# A nanobody against a Sel1 repeat protein

The target is a Sel1 repeat family protein from Pseudomonadaceae: MRTLNVSSFIFGLAIHCAPVFASTLSPAAEQHYEQARSSLEQAQQMLADSKGFSAGKLEVVIDNANAELQKATELGHPAAAFFQARLILNMPGSDTEKRSQACSLLESWAEKGFVAAAVMNFRKCDRSYLRFDDASPEHQAVLRALSSSLAGSDPAQAHYPFPQDASQCFGAGATEIVALSQAQFRAEAEYILGSTQQPEDADTAKRLVAWLDASADHGCQMAMDPRPFLRKLSGNQ

The starting nanobody, numbered sequentially: QVQLVESGGGLVQAGGSLRLSCAASGSWGWPNNMGWYRQAPGKQRELVAAILWDGDLDYADSVKGRFTLSRDNAKNTVYLQMNSLKPEDTAVYYCNVRRYRRYWGQGTQVTVSS

Folding the sequences together gives this model.
């Protein structure tokens, strides 16, 4: 029996569509996205059924969701891209090519201002950070995408909140999935920017403290922990 | 202040096994990224195995299938089970914990004789 962590795939329970900010999206893109969301809700209902579920039927429902997400993504739907990448990256045993494509998709949207995609890109795609190679071009690209995601308007604003797997700022534990608003994803991104770079000198340390201050001001308790250390390095008390 | 205490190194014959432990002192609030690195004489320090705070695992290709990393969050401790050891696994093994900075242990010597 193949074990899937389906709760990571499906729980986005507080996600609301607000089409006011999707002015560049075609009705077809929104229709495919809504069909995908309907299929994902069906899968959630199947998994919650105390009498059990057919693994074959669940697979068909998930395949239908993936197909509709692919169509919406091809039409430029940012929320569809997020959920498509999330399904791929949370599936144990996904092949390397599919994972690479999902990560490229998240990076592209992060650079367009989609902060939830930037956070997922860091969490699921940055193997250089995992290997403690902070100077690698790959890690630096992830940091640039995070910074870019904070600089402009968010193309997915109308589709927040999005699920965050294992939120460091707002989750109660490492396995909790929390639906985060755009503001909460910004705090998450600010925490990452302030906590995953080496403070090479006082000027760098000042910039990292500024990120952590912003993150803490936006409600991230984790951001308070490194600030005394970094303030000392920056020459500020 | 964080301190890391490594144990479990030693001398072992090729094909043998060792189990390394690393206990992290201090209050962390959340599970950390923890792992093991090694440095052989004349070589750069390299990743052996790491576990992210969310439980995701990463192994160097040279140790996949032979080494198993596990974590006990209640004890703030990671374990590296090293099986089928080879002479090329000879190195000083360092525990690492990472949040906003890197914390290193002092290292424990593993020597695998042929």
């Amino acid at each position: 029996m193949r074990t899937l962590n389906v709760s990571s795939f499906i729980f986005g329970l507080a996600i609301h569509c607000a089409p006011v900010f999707a002015s560049t999206l075609s009705p077809a893109a929104e229709q495919h996205y809504e069909q995908a969301r309907s299929s994902l809700e069906q899968a959630q209902q199947m998994l919650a059924d105390s009498k059990g579920f057919s693994a074959g039927k669940l697979e068909v429902v998930i395949d239908n969701a993936n197909a509709e997400l692919q169509k919406a993504t091809e039409l430029g739907h940012p929320a569809a891209a997020f959920f498509q990448a999330r399904l791929i990256l949370n599936m144990p045993g996904s092949d390397t090519e599919k994972r690479s494509q999902a990560c490229s998709l998240l990076e592209s949207w992060a650079e367009k201002g989609f902060v939830a995609a930037a956070v997922m890109n860091f969490r699921k795609c940055d193997r250089s950070y995992l290997r403690f190679d902070d100077a690698s071009p790959e890690h630096q690209a992830v940091l640039r995408a995070l910074s870019s995601s904070l600089a402009g308007s968010d193309p997915a604003q109308a589709h927040y909140p999005f699920p965050q797997d294992a939120s460091q700022c707002f989750g109660a534990g490492a396995t909790e999935i929390v639906a985060l608003s755009q503001a909460q994803f910004r705090a998450e991104a600010e925490y990452i920017l302030g906590s995953t770079q080496q403070p090479e000198d006082a000027d760098t340390a000042k910039r990292l403290v500024a990120w952590l201050d912003a993150s803490a001001d936006h409600g991230c308790q984790m951001a308070m922990d490194p600030r005394p250390f970094l303030r000392k390095l920056s020459g500020n008390q | 202040q964080v301190q890391l205490v490594e144990s479990g190194g030693g001398l072992v014959q090729a094909g043998g096994s060792l189990r390394l432990s690393c206990a992290a002192s201090g209050s962390w609030g959340w599970p950390n990224n923890m792992g093991w690195y090694r440095q052989a004489p004349g070589k750069q320090r390299e990743l052996v195995a790491a576990i992210l705070w969310d439980g995701d695992l990463d192994y160097a290709d040279s140790v996949k299938g032979r080494f198993t990393l596990s974590r006990d969050n209640a004890k703030n401790t990671v374990y590296l089970q090293m099986n089928s050891l080879k002479p090329e696994d000879t190195a000083v093994y360092y525990c690492n914990v990472r949040r906003y900075r890197r914390y290193w242990g002092q290292g424990t010597q593993v020597t695998v004789s042929s």

All structures and binding effects here are computed, not measured.

## CDR2 and CDR3

Problem: Should we prioritize the binder edit D54F over the template, our best design so far?

Solution: No, predicted binding falls. In CDR2, D54 only grazes target R123, K124, A166 and A174. The mutant has no reliable pose, but a bulky, uncharged ring may suit this basic neighborhood poorly.

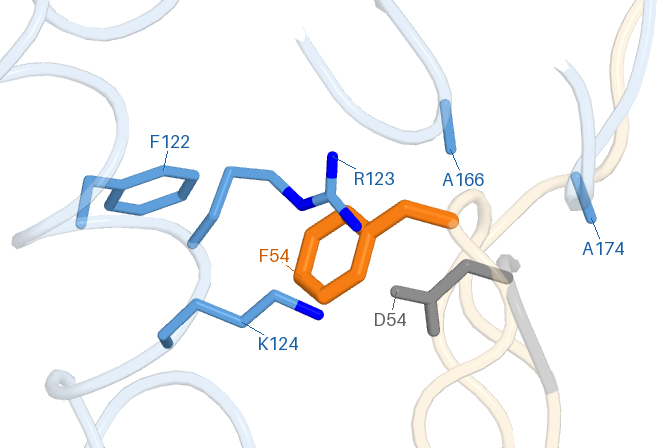
D54F near target R123 and K124, with the old side chain gray, the new orange and target residues blue. Here and below, any dashes link polar atoms that lie close in one sampled model; some don't hold up in repeat predictions, and the text doesn't count them.

Problem: How does the CDR3 mutant R98G, Y100R, R102H compare with the template?

Solution: Its predicted affinity falls far short. Both original arginines pair with target D134 and lie against F132, while binder Y100 rests on target S195, P226 and F229. The new pose is uncertain; losing salt bridges and ring packing together may be too much.

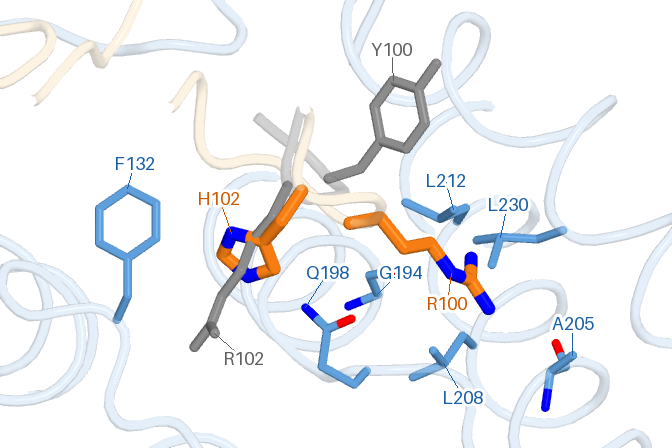
Y100R and R102H, overlaid on the template's pose, near target F132, L212 and L230.

Problem: If W53Y were the only difference, would binding stay the same?

Solution: Yes, roughly, in the prediction. The smaller CDR2 ring keeps target R123 and Q168, gives up A166 and A174, and hydrogen-bonds to R123, which may compensate. The template stays.

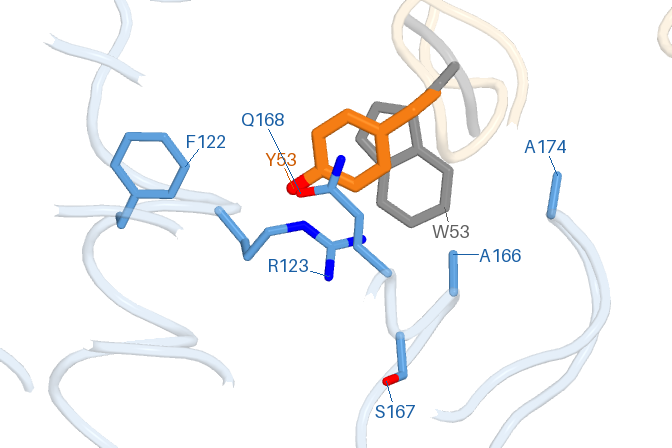
W53Y near target R123 and Q168.

Problem: Does the CDR2 mutant D54L, D56R, D58E gain or lose affinity?

Solution: It loses a great deal of predicted affinity. Binder D58 forms salt bridges with target R127 and R131, and D56 lies near R127. No dependable pose emerges, though removing two acids and adding arginine plausibly disfavors this positive surface.

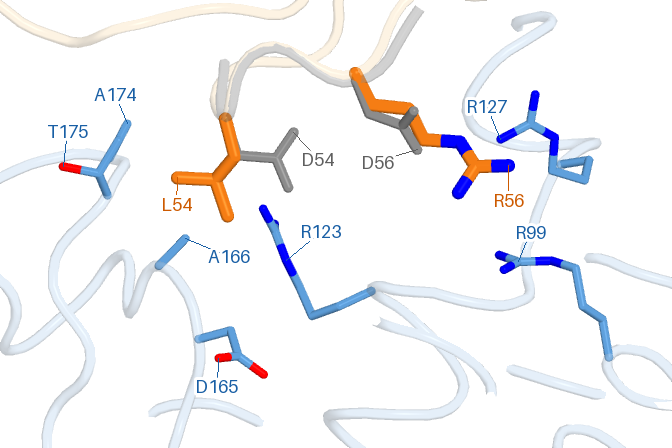
D54L and D56R, overlaid on the template's pose, near target R123 and R127.

Problem: Are L52I, D54N and D58G together likely to harm binding?

Solution: Yes, they are predicted to be harmful. Binder L52 and D58 both lean on target L130, and glycine cannot replace the salt bridges of D58. With three edits and an unresolved pose, the cause stays open.

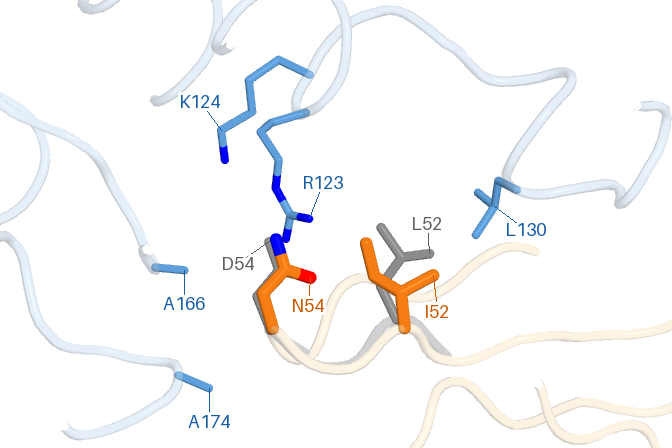
D54N and L52I, overlaid on the template's pose, near target K124 and L130.

## Around the rim of the interface

Problem: Would a mutant with W30S, N33L and R101Y beat the template?

Solution: Probably not; they are predicted to be about even, so the template stays. In CDR1, S30 abandons the tryptophan's contacts with target G171–G173 and M222, while L33 settles against Y129 and F132. Binder Y101 reaches beyond target F229 to P199, P226 and L230. The pose shifts, and gains may offset losses.

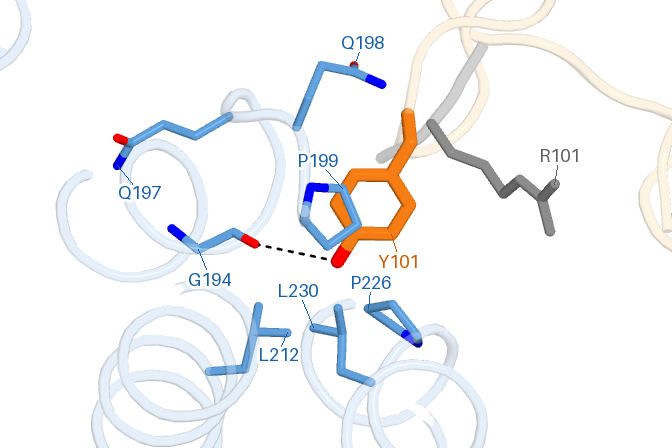
R101Y near target P199, P226 and L230.

Problem: Should we prioritize D54E, D58P and Y59F in CDR2?

Solution: No, computed binding drops. Binder D54 and Y59 touch the target only lightly, whereas proline removes the charge pairing with target R127 and R131. That is a plausible cause, but no trustworthy pose supports it.

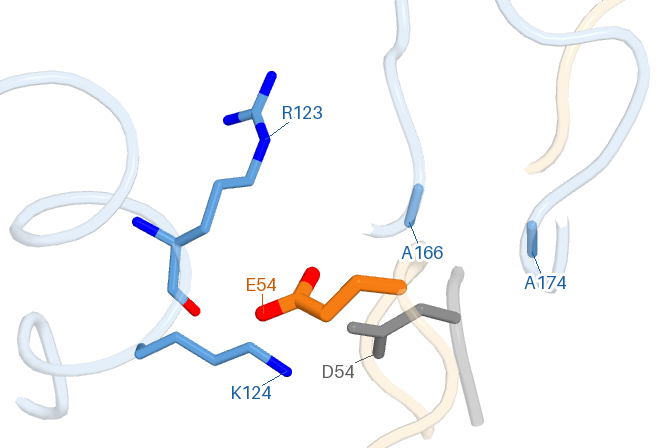
D54E near target R123 and K124.

Problem: How does R99Y, in CDR3, compare with the template?

Solution: Its predicted affinity matches closely, and the template stays. Tyrosine trades a salt bridge with target D225 for a hydrogen bond and packs against M222, which binder W30 releases. Positive charge seems dispensable here.

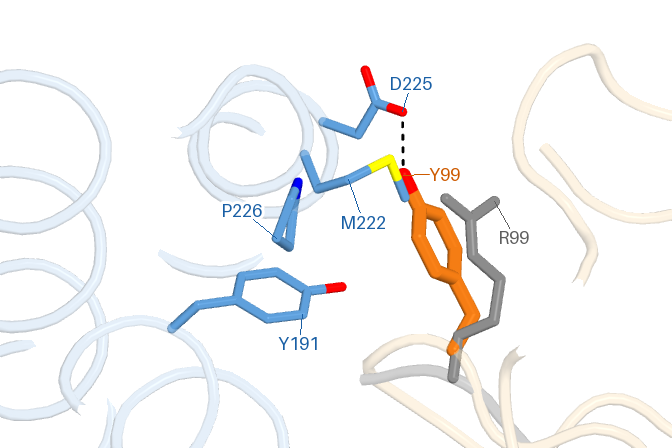
R99Y near target M222 and D225.

Problem: With only D54V, N96S and Y100F changed, would binding stay the same?

Solution: No, it is expected to decrease. Binder N96, which touches target F132, shrinks; Y100, beside target S195 and P226, loses its hydroxyl; and D54 loses its charge. The pose is too uncertain to separate these effects.

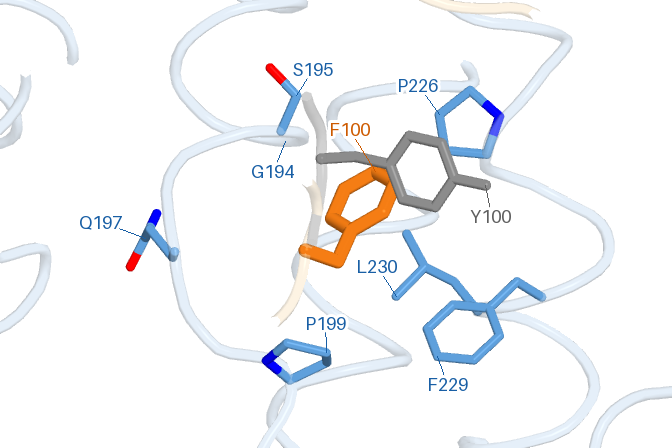
Y100F near target S195, P226 and F229.

## Around target Y129, L130 and F132

Problem: Does the mutant W30R, N33L, L52S gain or lose affinity?

Solution: It gains predicted affinity and becomes the template. Binder R30 keeps the tryptophan's contact with target M222 and hydrogen-bonds to the G171 backbone. Where asparagine only brushed target Y129, L33 packs against Y129, L130 and F132, while S52 largely withdraws from L130. Leucine suits this hydrophobic patch, though no edit is tested alone.

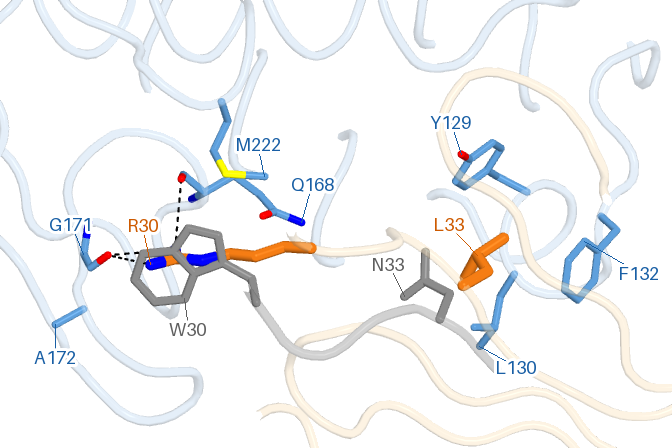
W30R and N33L near target Y129, L130, F132 and G171.

Problem: Are W53Y, D56Q and R99E together likely to be harmful?

Solution: No, a large benefit is predicted, and this mutant becomes the template. Binder Y53 keeps target Q168 and exchanges G173 and A174 for A166. Binder Q56 and E99 surrender salt bridges with target R127 and D225, respectively, and make only glancing contacts. Binder R30 and N32 gain contacts with target Q168 and Y129, but the contacts hardly explain so large a gain.

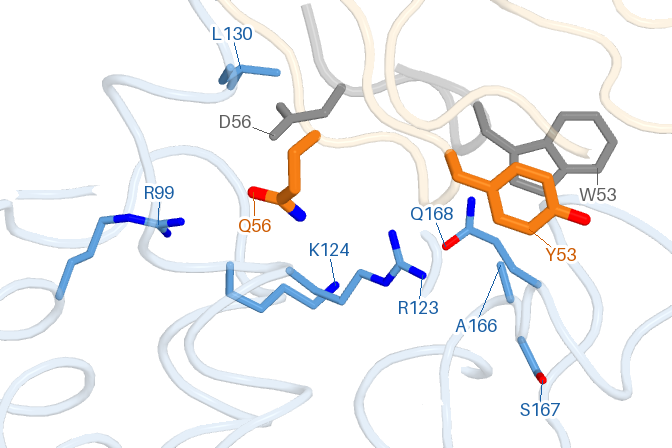
W53Y and D56Q near target K124, L130, A166 and Q168.

Problem: Would a CDR2 mutant with A50W, S52M and Y53W beat the template?

Solution: Probably not; it is predicted to fall far short. Binder A50 already fits against target L130 and F132, with S52 near L130 and Y53 on A166 and Q168. Enlarging all three may crowd the interface, although no pose can be trusted.

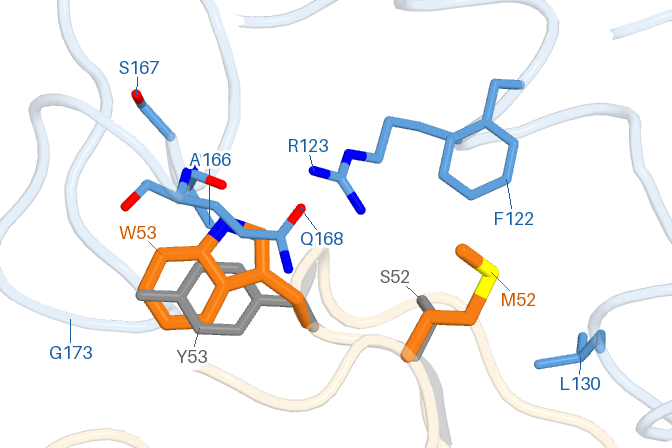
Y53W and S52M, overlaid on the template's pose, near target L130 and Q168.

Problem: Should we prioritize R98M in CDR3?

Solution: Yes, predicted binding rises, and this becomes the template. Methionine keeps target F132 but loses Y129 and the D134 salt bridge. Elsewhere, binder Y53 gains target S167, and binder Q56 gains target L130. An uncharged chain may suit the aromatic ring better, since shielding a charge from water is costly.

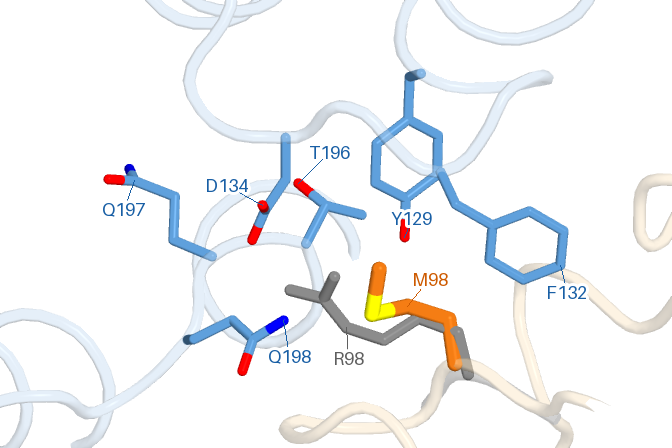
R98M near target F132 and D134.

## CDR1 and the target's Q168 loop

Problem: How does the mutant R30H, L33F, L57R compare with the template?

Solution: It falls far short in predicted affinity. Binder H30 loses arginine's hydrogen bonds to the backbone of target Q168 and G171. Binder F33 and N32 both lose target Y129, and binder R57 makes no lasting contact. Together, the edits seem to loosen CDR1.

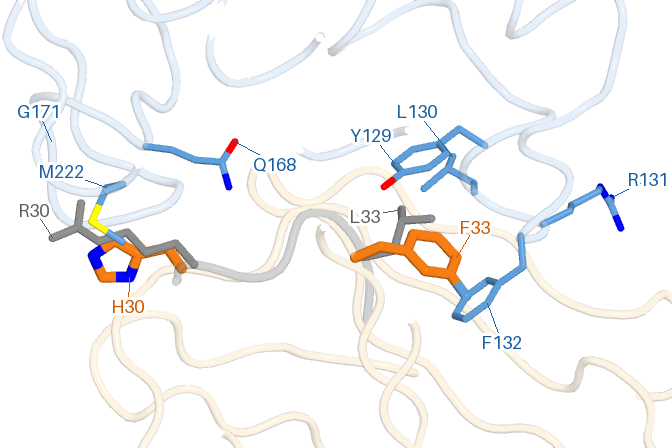
R30H and L33F near target Y129, Q168 and G171.

Problem: With only R30S, Q56D and R101Y changed, would binding stay the same?

Solution: No, a steep decrease is predicted. Binder S30 keeps only its backbone hydrogen bond to target Q168. Binder D56 trades packing on target K124 and L130 for a salt bridge with R127, and Y101 adds target P199. The additions apparently cannot offset the losses.

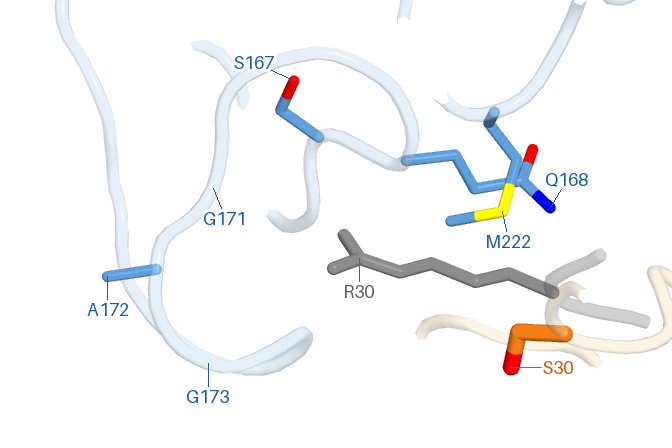
R30S near target Q168, G171 and M222.

Problem: Does the mutant W28S, N32P, R101Y gain or lose affinity?

Solution: It loses much of its predicted affinity. Binder S28 gives up target P226, and P32 loses asparagine's hydrogen bonds to target Q168 and S195. Binder Y101 again adds target P199, so the CDR1 losses are the likelier cause.

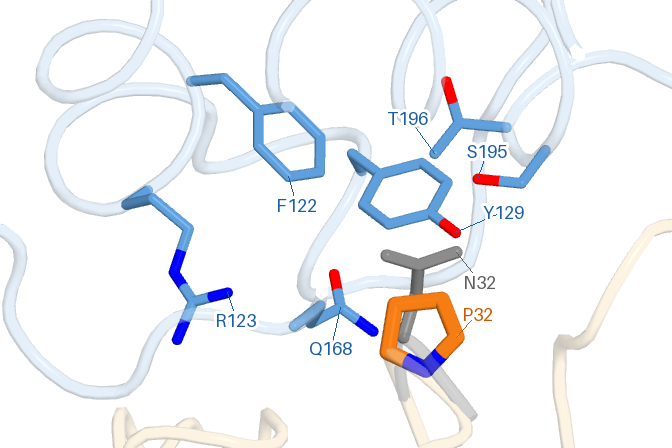
N32P near target Y129, Q168 and S195.

## The whole interface

The best design, predicted to bind far better than the start, carries W30R, N33L, L52S, W53Y, D56Q, R98M and R99E: QVQLVESGGGLVQAGGSLRLSCAASGSWGRPNLMGWYRQAPGKQRELVAAISYDGQLDYADSVKGRFTLSRDNAKNTVYLQMNSLKPEDTAVYYCNVMEYRRYWGQGTQVTVSS

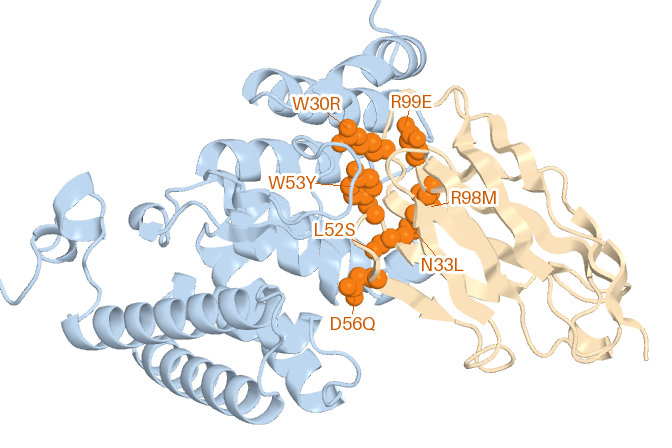
The final complex, target pale blue and binder pale orange, with changed side chains as orange spheres.

The predictions favor covering target Y129, L130 and F132 with modest nonpolar side chains: binder L33, A50 and M98. They favor binder R30 and N32 for hydrogen bonding around target Q168, with an aromatic at 53 alongside. Binder D54 and D58 complement target K124 and R131, while binder W28 and Y100 rest on target P226.

They disfavor a bulky ring at binder position 54, enlarging 50, 52 and 53 together, and stripping CDR1 of its hydrogen bonds. Salt bridges at 56, 98 and 99 appear unnecessary. Most of these preferences come from combined edits, so they remain inferences for any single position.